Antibody variants against a 6-O-methylguanine-DNA methyltransferase

The target was 6-O-methylguanine-DNA methyltransferase from Debaryomycetaceae, with the sequence: MKITDESKVFYHSVYALIGKIPYGKVTSYGHIAYLLNRPQNSRLVGSSLKHLKFIAESLNREANPEDIIEPESVPWWRVISSAGKISPRGNSDNESRQARFLREEGVEVSNAYRIDLEKYGWFPDEVDF

The starting antibody Fv, numbered sequentially along each chain, was: VH: EVQLVQSGAEVKKPGSSVKVSCKASGYSSDIYALSWVRQAPGQGLEWMGEILPVFGDAYYAQKFQGRVTITADESTSTAYMELSSLRSEDTAVYYCARDGLLMDTGLAYWGQGTLVTVSS VL: NFMLTQPHSVSESPGKTVTISCTRSSGSIERSYVQWYQQRPGSAPTTVIYRNNERPSGVPDRFSGSIDSSSNSASLTISGLKTEDEADYYCQSWDIIDEVEVFGGGTKLTVL

Backbone model:
């Protein structure tokens, strides 16, 4: 796969911003896009997480040591739908894993994979990098 | 400059399906969305869905969920929209449209449109 | 998702100024960018404004866009009207919650 220079900045920014989500909190794909000043790109944020290992591998081939992305250190489980629901990923193992990671952080996740965004939501208007 | 060229007009019977193609030329990027938008005669624009061709990830407006399938073939730079179970109210011009660089410009490039007429 | 409401039609004389409104029904107009498309009869839409107030190359500077948070609306303003500006105009914005493109109903501009 070929990632353009324009896209490299986007992917790095997505993963850096997701790293800012506080422990025990969640946000939405759309809000990440909003914070990046690309509110029309929530689908691409979702795809960036869906393909995290693949994208990180591609970015890391030519990266300086300080820019290496460790997929295991990106808290992808803290990103859910704007409806407060763990998104279907075509594999129930991935949904149950996300729920488990959130529960280990003290986030209440219902049997229907729903989360109370008033209690656990993180929706700042801006974030400093 | 990006150019989008669509397949020609089609006449279909109720209950059948139609598949419209959209071939892109010019500027290429690994990060863009391509949308399908339709316009019934004398009506406004209606968004049907989009695809991220690099990943093959497609998303649909709820109204069309279950009837529309959007796909892409990156080897030919061609996207497709298939609408099934056609009804007379599906008579419309179908446009493909894609965003500009890094998806921050809205639908910057539009195909010429494909008229689909559904009649008995 | 939210709705974008535009007047059905507006008309004005050549050389004058027209403003077309686009009011968002729920959630703040500031949550996403507003685009404006021009569509002449028999043609595909073309962009005249993106990101609220930016013009693509080739669009005359007499086209301008703005946002008004107090009325939760966007506006397309066309000054120095020409007969070639006669077209349908659509506003559009992204629904961050439902993740769909939302179009306004369109405004027919007549230049008399």
């Amino acid at each position: 796969m070929k990632i353009t220079d324009e896209s490299k900045v986007f992917y790095h920014s997505v993963y850096a911003l997701i790293g800012k989500i506080p422990y025990g909190k969640v946000t939405s794909y759309g809000h990440i896009a909003y914070l990046l000043n690309r509110p029309q790109n929530s689908r691409l944020v979702g795809s960036s997480l869906k393909h995290l290992k693949f994208i990180a591998e591609s970015l890391n081939r030519e990266a300086n040591p300080e820019d290496i992305i460790e997929p295991e250190s990106v808290p992808w489980w803290r990103v859910i739908s704007s409806a407060g629901k763990i998104s279907p990923r075509g594999n129930s193992d991935n949904e149950s894993r996300q729920a488990r990671f959130l529960r280990e952080e003290g986030v209440e996740v219902s049997n229907a994979y729903r989360i109370d965004l008033e209690k656990y939501g993180w929706f700042p208007d801006e974030v400093d990098f | 400059e990006v150019q989008l060229v669509q397949s020609g007009a089609e006449v279909k019977k109720p209950g059948s399906s139609v598949k419209v193609s959209c071939k892109a030329s010019g500027y290429s990027s690994d990060i863009y969305a391509l949308s399908w938008v339709r316009q019934a005669p004398g009506q406004g624009l209606e968004w049907m869905g989009e695809i991220l061709p690099v990943f093959g990830d497609a998303y649909y407006a709820q109204k069309f969920q279950g009837r529309v399938t959007i796909t892409a073939d990156e080897s030919t730079s061609t996207a497709y929209m298939e609408l099934s179970s056609l009804r007379s109210e599906d008579t419309a011009v179908y446009y493909c449209a894609r965003d500009g660089l890094l998806m921050d410009t809205g639908l910057a490039y539009w195909g010429q449109g494909t008229l689909v007429t559904v009649s008995s | 998702n939210f709705m974008l409401t535009q007047p059905h039609s507006v008309s004005e004389s050549p050389g004058k100024t027209v403003t077309i409104s686009c009011t968002r029904s729920s959630g703040s107009i500031e949550r996403s960018y507003v685009q404006w498309y021009q569509q002449r009869p028999g043609s595909a839409p073309t962009t005249v404004i993106y990101r609220n107030n930016e013009r693509p190359s080739g669009v005359p500077d007499r086209f301008s866009g703005s946002i008004d948070s107090s009325s939760n609306s966007a506006s397309l303003t066309i000054s120095g009207l020409k007969t070639e500006d006669e077209a349908d105009y659509y506003c559009q914005s992204w629904d961050i919650i439902d993740e769909v493109e939302v179009f306004g109903g369109g405004t027919k501009l007549t230049v008399l």

Every structure and outcome described here came from computational prediction, and none from experiment.

The first candidate carried L:Gln35Gly/L:Arg51Leu (H: and L: mark the binder's heavy and light chains; target residues have no prefix). In the starting design, which served as the reference, L:Gln35 hydrogen-bonded to Gln40 and L:Arg51 grazed Asn37. The predicted grip on the target loosened greatly. The variant could not be placed reliably, so its contacts offered no explanation, and neither change could be blamed alone.

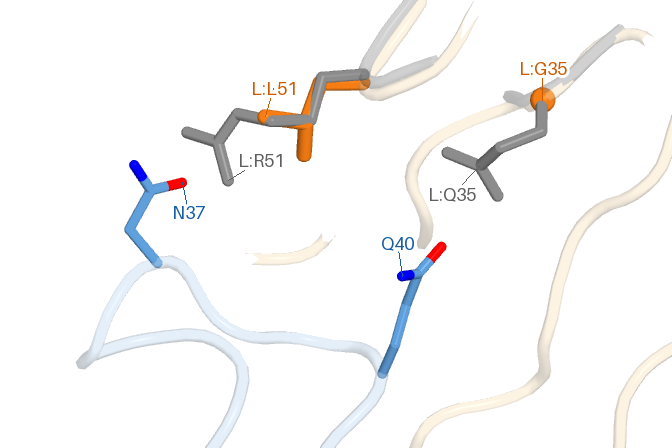
L:Gln35Gly/L:Arg51Leu is laid onto the reference pose near Asn37 and Gln40, with old side chains gray, new ones orange and target residues blue. Throughout, dashed lines are the polar contacts of just the one model drawn; a bond that most other predictions lack is treated as absent in the text.

The next candidate was H:Leu101Arg/L:Arg51Gln. H:Leu101 lay against Glu6, and L:Arg51 just reached Asn37. Compared with the reference, the pair produced looser predicted binding. H:Arg101 formed a salt bridge with Glu6, but L:Gln51 found no lasting partner, and contacts elsewhere with Ser42, Leu44 and Ser82 disappeared. The added charge pair apparently did not make up for these losses.

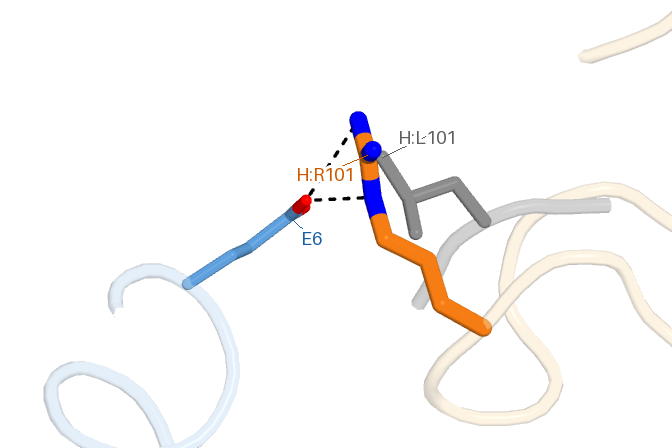
H:Leu101Arg is shown beside target Glu6.

L:Glu99Lys reversed a charge in CDR-L3. The glutamate hydrogen-bonded to Ser42 and held Arg43 through both a salt bridge and a backbone hydrogen bond. The variant was predicted to bind the target worse. The lysine made no persistent contact, while nearby L:Glu101 paired with Arg43, and the light chain lost hydrogen bonds to Asn37 and Gln40. A positive side chain was probably ill suited to a site so close to the arginine.

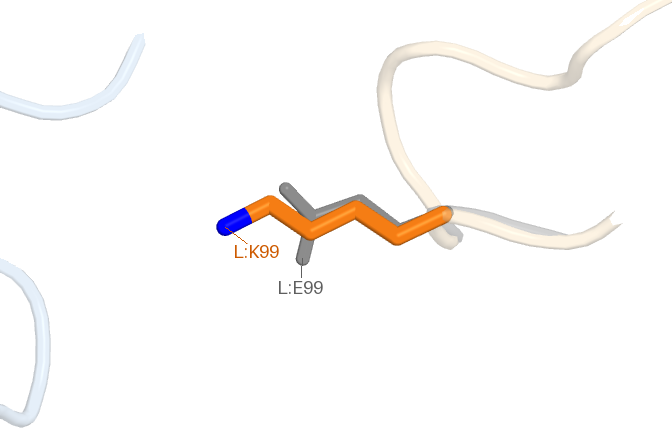
L:Glu99Lys is shown with the old binder laid onto the new pose and no target residue near enough to draw.

H:Asp30Thr replaced a CDR-H1 aspartate that rested against Ile3 and Thr4 and hydrogen-bonded to Thr4 and Ser7. The computed verdict was that binding worsened sharply. The threonine had no stable contact, and the binder adopted a different pose. A carboxylate can accept hydrogen bonds from several donors at once, and this one may have helped fix the binder's orientation.

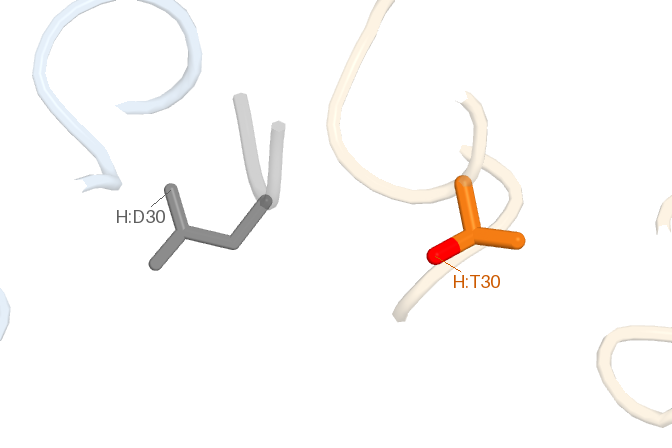
H:Asp30Thr is shown with the old binder superposed on the new pose and no target residue within drawing range.

L:Ile96Asp put a charge in CDR-L3, where the isoleucine had leaned on Gly30, Tyr34 and Pro39. The binder's modelled hold was stronger, and this candidate became the reference. The aspartate only brushed Gly30, Ser42 and Ser82. L:Trp94 moved its hydrogen bond from the Pro39 backbone to Ser42, while L:Ile97 and L:Glu99 lost theirs to Ser82 and Ser42, respectively. These contacts did not clearly account for the gain.

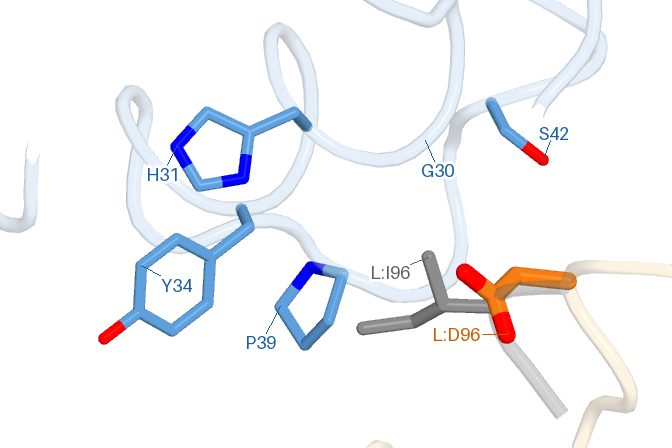
L:Ile96Asp is shown among target Gly30, His31, Tyr34, Pro39 and Ser42.

H:Asp57Leu/H:Met103His followed. H:Asp57, in CDR-H2, hydrogen-bonded to Ser47 and His51 and formed a salt bridge with Lys50, whereas H:Met103, in CDR-H3, had no regular partner in this reference. The predicted grip loosened greatly. H:Leu57 merely skimmed Ser47, and H:His103 remained unengaged. Loss of the aspartate was the likelier cause, since leucine can supply none of those polar interactions, although that change was not tested alone.

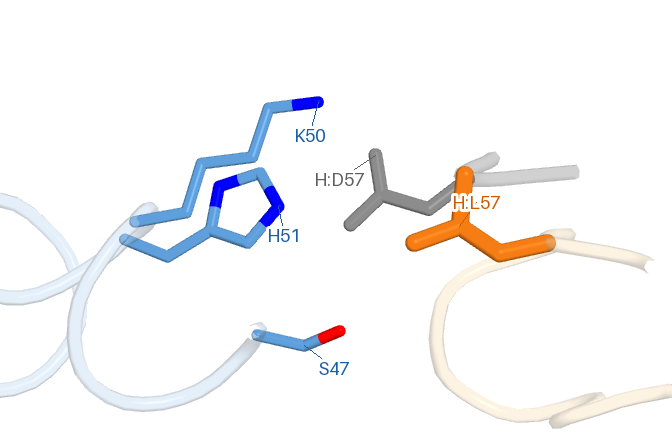
H:Asp57Leu is shown with target Ser47, Lys50 and His51.

H:Glu50Trp/H:Met103Leu changed the same methionine together with a CDR-H2 glutamate that was salt-bridged to Arg43. Relative to the reference, it gave looser computed binding. The tryptophan lay against Arg43, and the leucine touched Asn41 and Leu44 and made a backbone hydrogen bond to Gln40. Arg43 meanwhile lost its contact with L:Trp94 and its backbone hydrogen bond with L:Glu99. A bulky ring in place of a countercharge may have disturbed the arginine's surroundings, but the two changes were not separated.

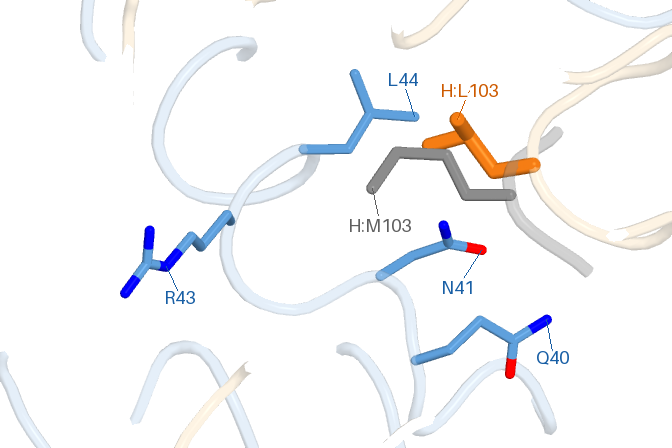
H:Met103Leu is shown with target Gln40, Asn41, Arg43 and Leu44.

H:Asp30Asn kept the aspartate's shape while removing its charge. In the reference, H:Asp30 lay along Lys2, Ile3 and Thr4, hydrogen-bonding to Ser7 and to both the side chain and backbone of Thr4. The variant was expected to bind worse. The asparagine made only a hydrogen bond to the Lys2 backbone. Taken with the threonine result, this suggested that the site's hydroxyl and backbone groups favored a charged acceptor over a merely polar one.

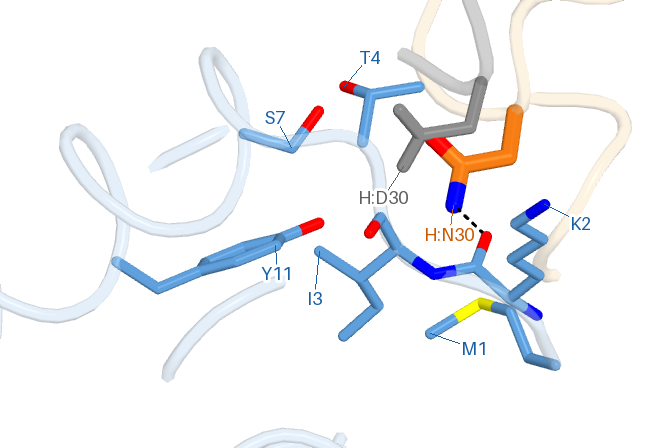
H:Asp30Asn is shown with target Met1 through Thr4, Ser7 and Tyr11.

In H:Val54Met/H:Leu101Gly, the CDR-H2 valine had touched Met1, while the CDR-H3 leucine no longer had a consistent contact. By the computed verdict, binding improved, and both changes entered the reference. H:Met54 reached Ile3 as well as Met1, and H:Gly101 lightly touched Asn41. The longer, flexible methionine may have fitted these nonpolar residues better, or glycine may have let its loop settle; the credit could not be divided.

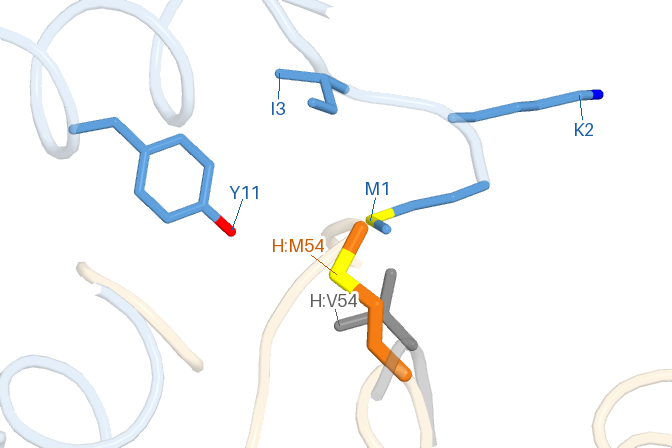
H:Val54Met is shown with target Met1, Lys2, Ile3 and Tyr11.

H:Leu52Ile/L:Trp94Tyr altered two residues that flanked Arg43, in CDR-H2 and CDR-L3. The tryptophan also touched Gln40 and hydrogen-bonded to Ser42. The binder's predicted hold was stronger, and the pair was carried forward. H:Ile52 now rested on Leu44, while L:Tyr94 kept the tryptophan's contacts and added a hydrogen bond to Arg43. H:Trp47 and H:Glu50 closed against that arginine, although L:Glu99 lost its salt bridge to it. A better fit around Arg43 was a plausible reason, with neither change isolated.

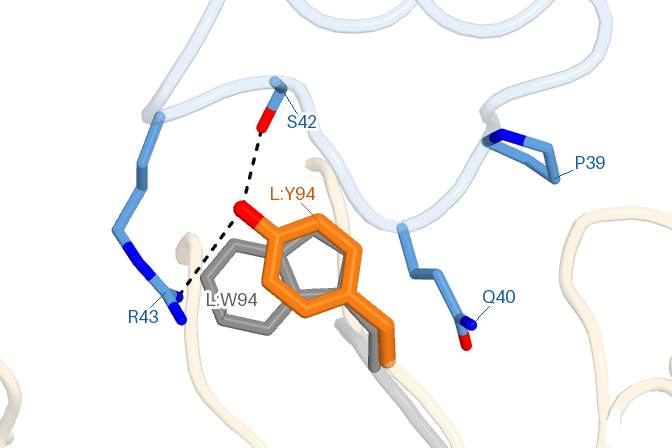
L:Trp94Tyr is shown with target Pro39, Gln40, Ser42 and Arg43.

H:Phe55Gln replaced a CDR-H2 ring that sat among Met1, Tyr11, Ser47, His51 and Ile55. The modelled grip loosened. Glutamine made hydrogen bonds to Tyr11 and Ser47, plus a backbone hydrogen bond to His51, but gave up Met1 and Ile55. Elsewhere, L:Arg31 parted from Tyr34. Broad nonpolar contact seemed to be worth more here than extra hydrogen bonds, which must first displace bonds to water.

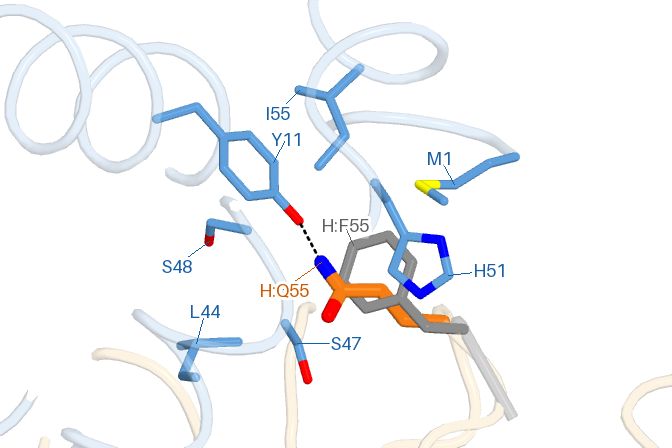
H:Phe55Gln is shown among target residues including Met1, Tyr11, Ser47, His51 and Ile55.

H:Ile31Val shortened a CDR-H1 side chain that touched Tyr11 and Leu44. It produced roughly equivalent predicted binding, and the reference was retained. Valine kept Leu44 but lost Tyr11, and H:Asp57 no longer pressed against His51. The isoleucine's extra carbon apparently contributed little.

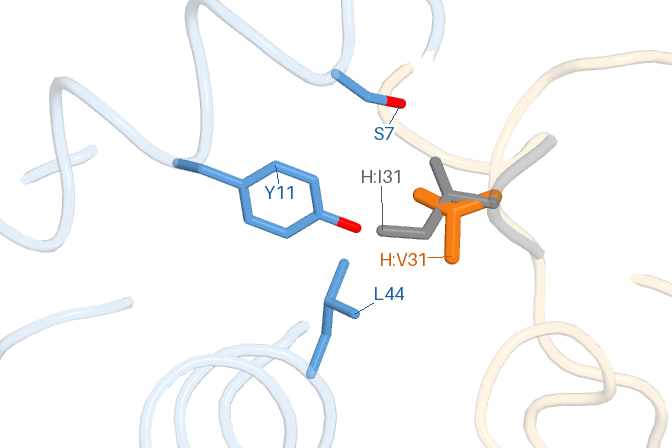
H:Ile31Val is shown with target Ser7, Tyr11 and Leu44.

H:Tyr59Trp/L:Tyr33Leu replaced two tyrosines. H:Tyr59, in CDR-H2, lay on Arg43 and hydrogen-bonded to its backbone and to Ser47. L:Tyr33, in CDR-L1, covered Pro39 and Gln40 and hydrogen-bonded to Asn37. The variant was predicted to bind about as well and was not adopted. Both replacements kept the packing but shed the hydrogen bonds, and those from L:Tyr94 to Arg43 and L:Glu99 to Ser42 also went. Packing may have mattered more than the hydroxyls, unless opposing effects cancelled.

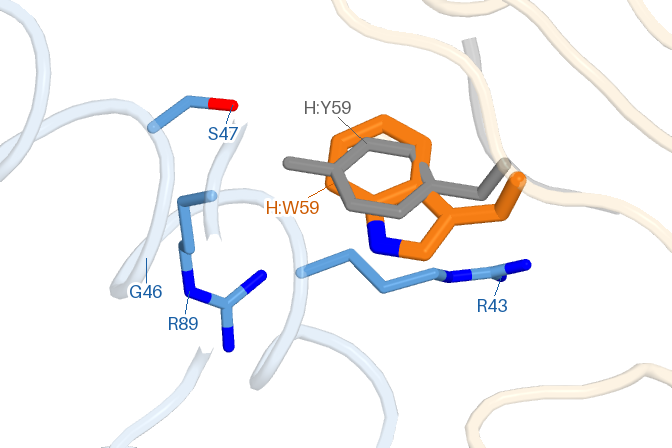
H:Tyr59Trp is shown with target Arg43, Gly46, Ser47 and Arg89.

H:Asp30Asn/H:Asp57Thr neutralized two aspartates, the first bonded to Thr4 and Ser7, the second to Ser47, Lys50 and His51. The verdict was that predicted binding worsened greatly. H:Asn30 touched Ile3 and Thr4 and hydrogen-bonded to Ser7 and the Lys2 backbone, but H:Thr57 scarcely reached Ser47 and His51, and the salt bridge was gone. The drop exceeded that for H:Asp30Asn alone, suggesting a role for H:Asp57, although the references differed.

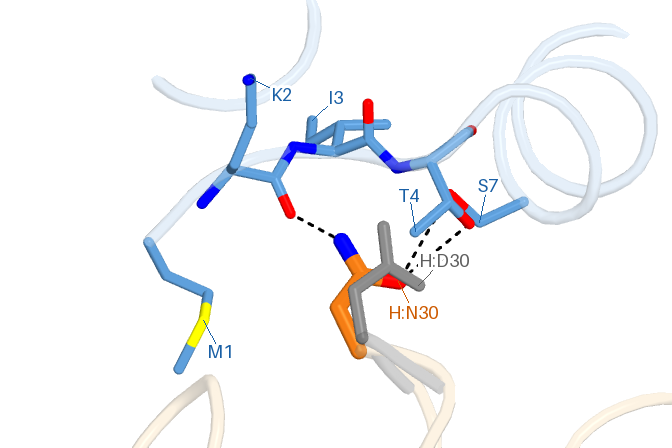
H:Asp30Asn is shown with target Met1 through Thr4 and Ser7.

The best design overall carried H:Leu52Ile/H:Val54Met/H:Leu101Gly/L:Trp94Tyr/L:Ile96Asp. Its interface was modelled with confidence, and it was predicted to bind far better than the starting design.

Its sequence was: VH: EVQLVQSGAEVKKPGSSVKVSCKASGYSSDIYALSWVRQAPGQGLEWMGEIIPMFGDAYYAQKFQGRVTITADESTSTAYMELSSLRSEDTAVYYCARDGGLMDTGLAYWGQGTLVTVSS VL: NFMLTQPHSVSESPGKTVTISCTRSSGSIERSYVQWYQQRPGSAPTTVIYRNNERPSGVPDRFSGSIDSSSNSASLTISGLKTEDEADYYCQSYDDIDEVEVFGGGTKLTVL

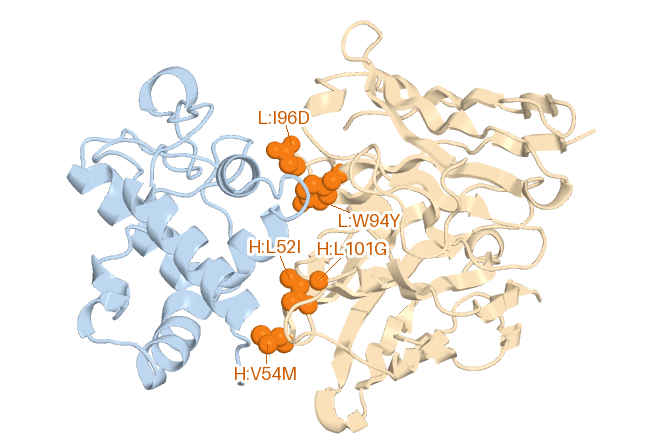
The whole final complex is shown with the target pale blue, the binder pale orange and the side chains that differ from the start as orange spheres.

The predictions favored a binder with acidic side chains facing three parts of the target: H:Asp30 at Thr4 and Ser7, H:Asp57 at Ser47, Lys50 and His51, and H:Glu50, L:Glu99 and L:Glu101 around Arg43. Of these, only H:Asp30 and L:Glu99 were tested singly. They also favored an aromatic ring at H:Phe55, spanning the patch around Met1, Tyr11 and Ile55. In the best design, H:Tyr59 and L:Tyr94 set further rings against Arg43, and nonpolar H:Ile52 and H:Met54 covered Leu44 and Met1. Near Gly30, L:Asp96 was preferred to isoleucine for reasons that remained unclear.

There appeared to be latitude at H:Ile31, H:Tyr59 and L:Tyr33, where the replacements kept most of the packing. The predictions argued against neutralizing the aspartates at H:30 and H:57, placing a positive charge at L:99, or trading the ring at H:55 for a polar amide. Paired changes also gave grounds for caution about replacing H:Glu50, L:Gln35 or L:Arg51. A new salt bridge or hydrogen bond did not by itself ensure tighter predicted binding.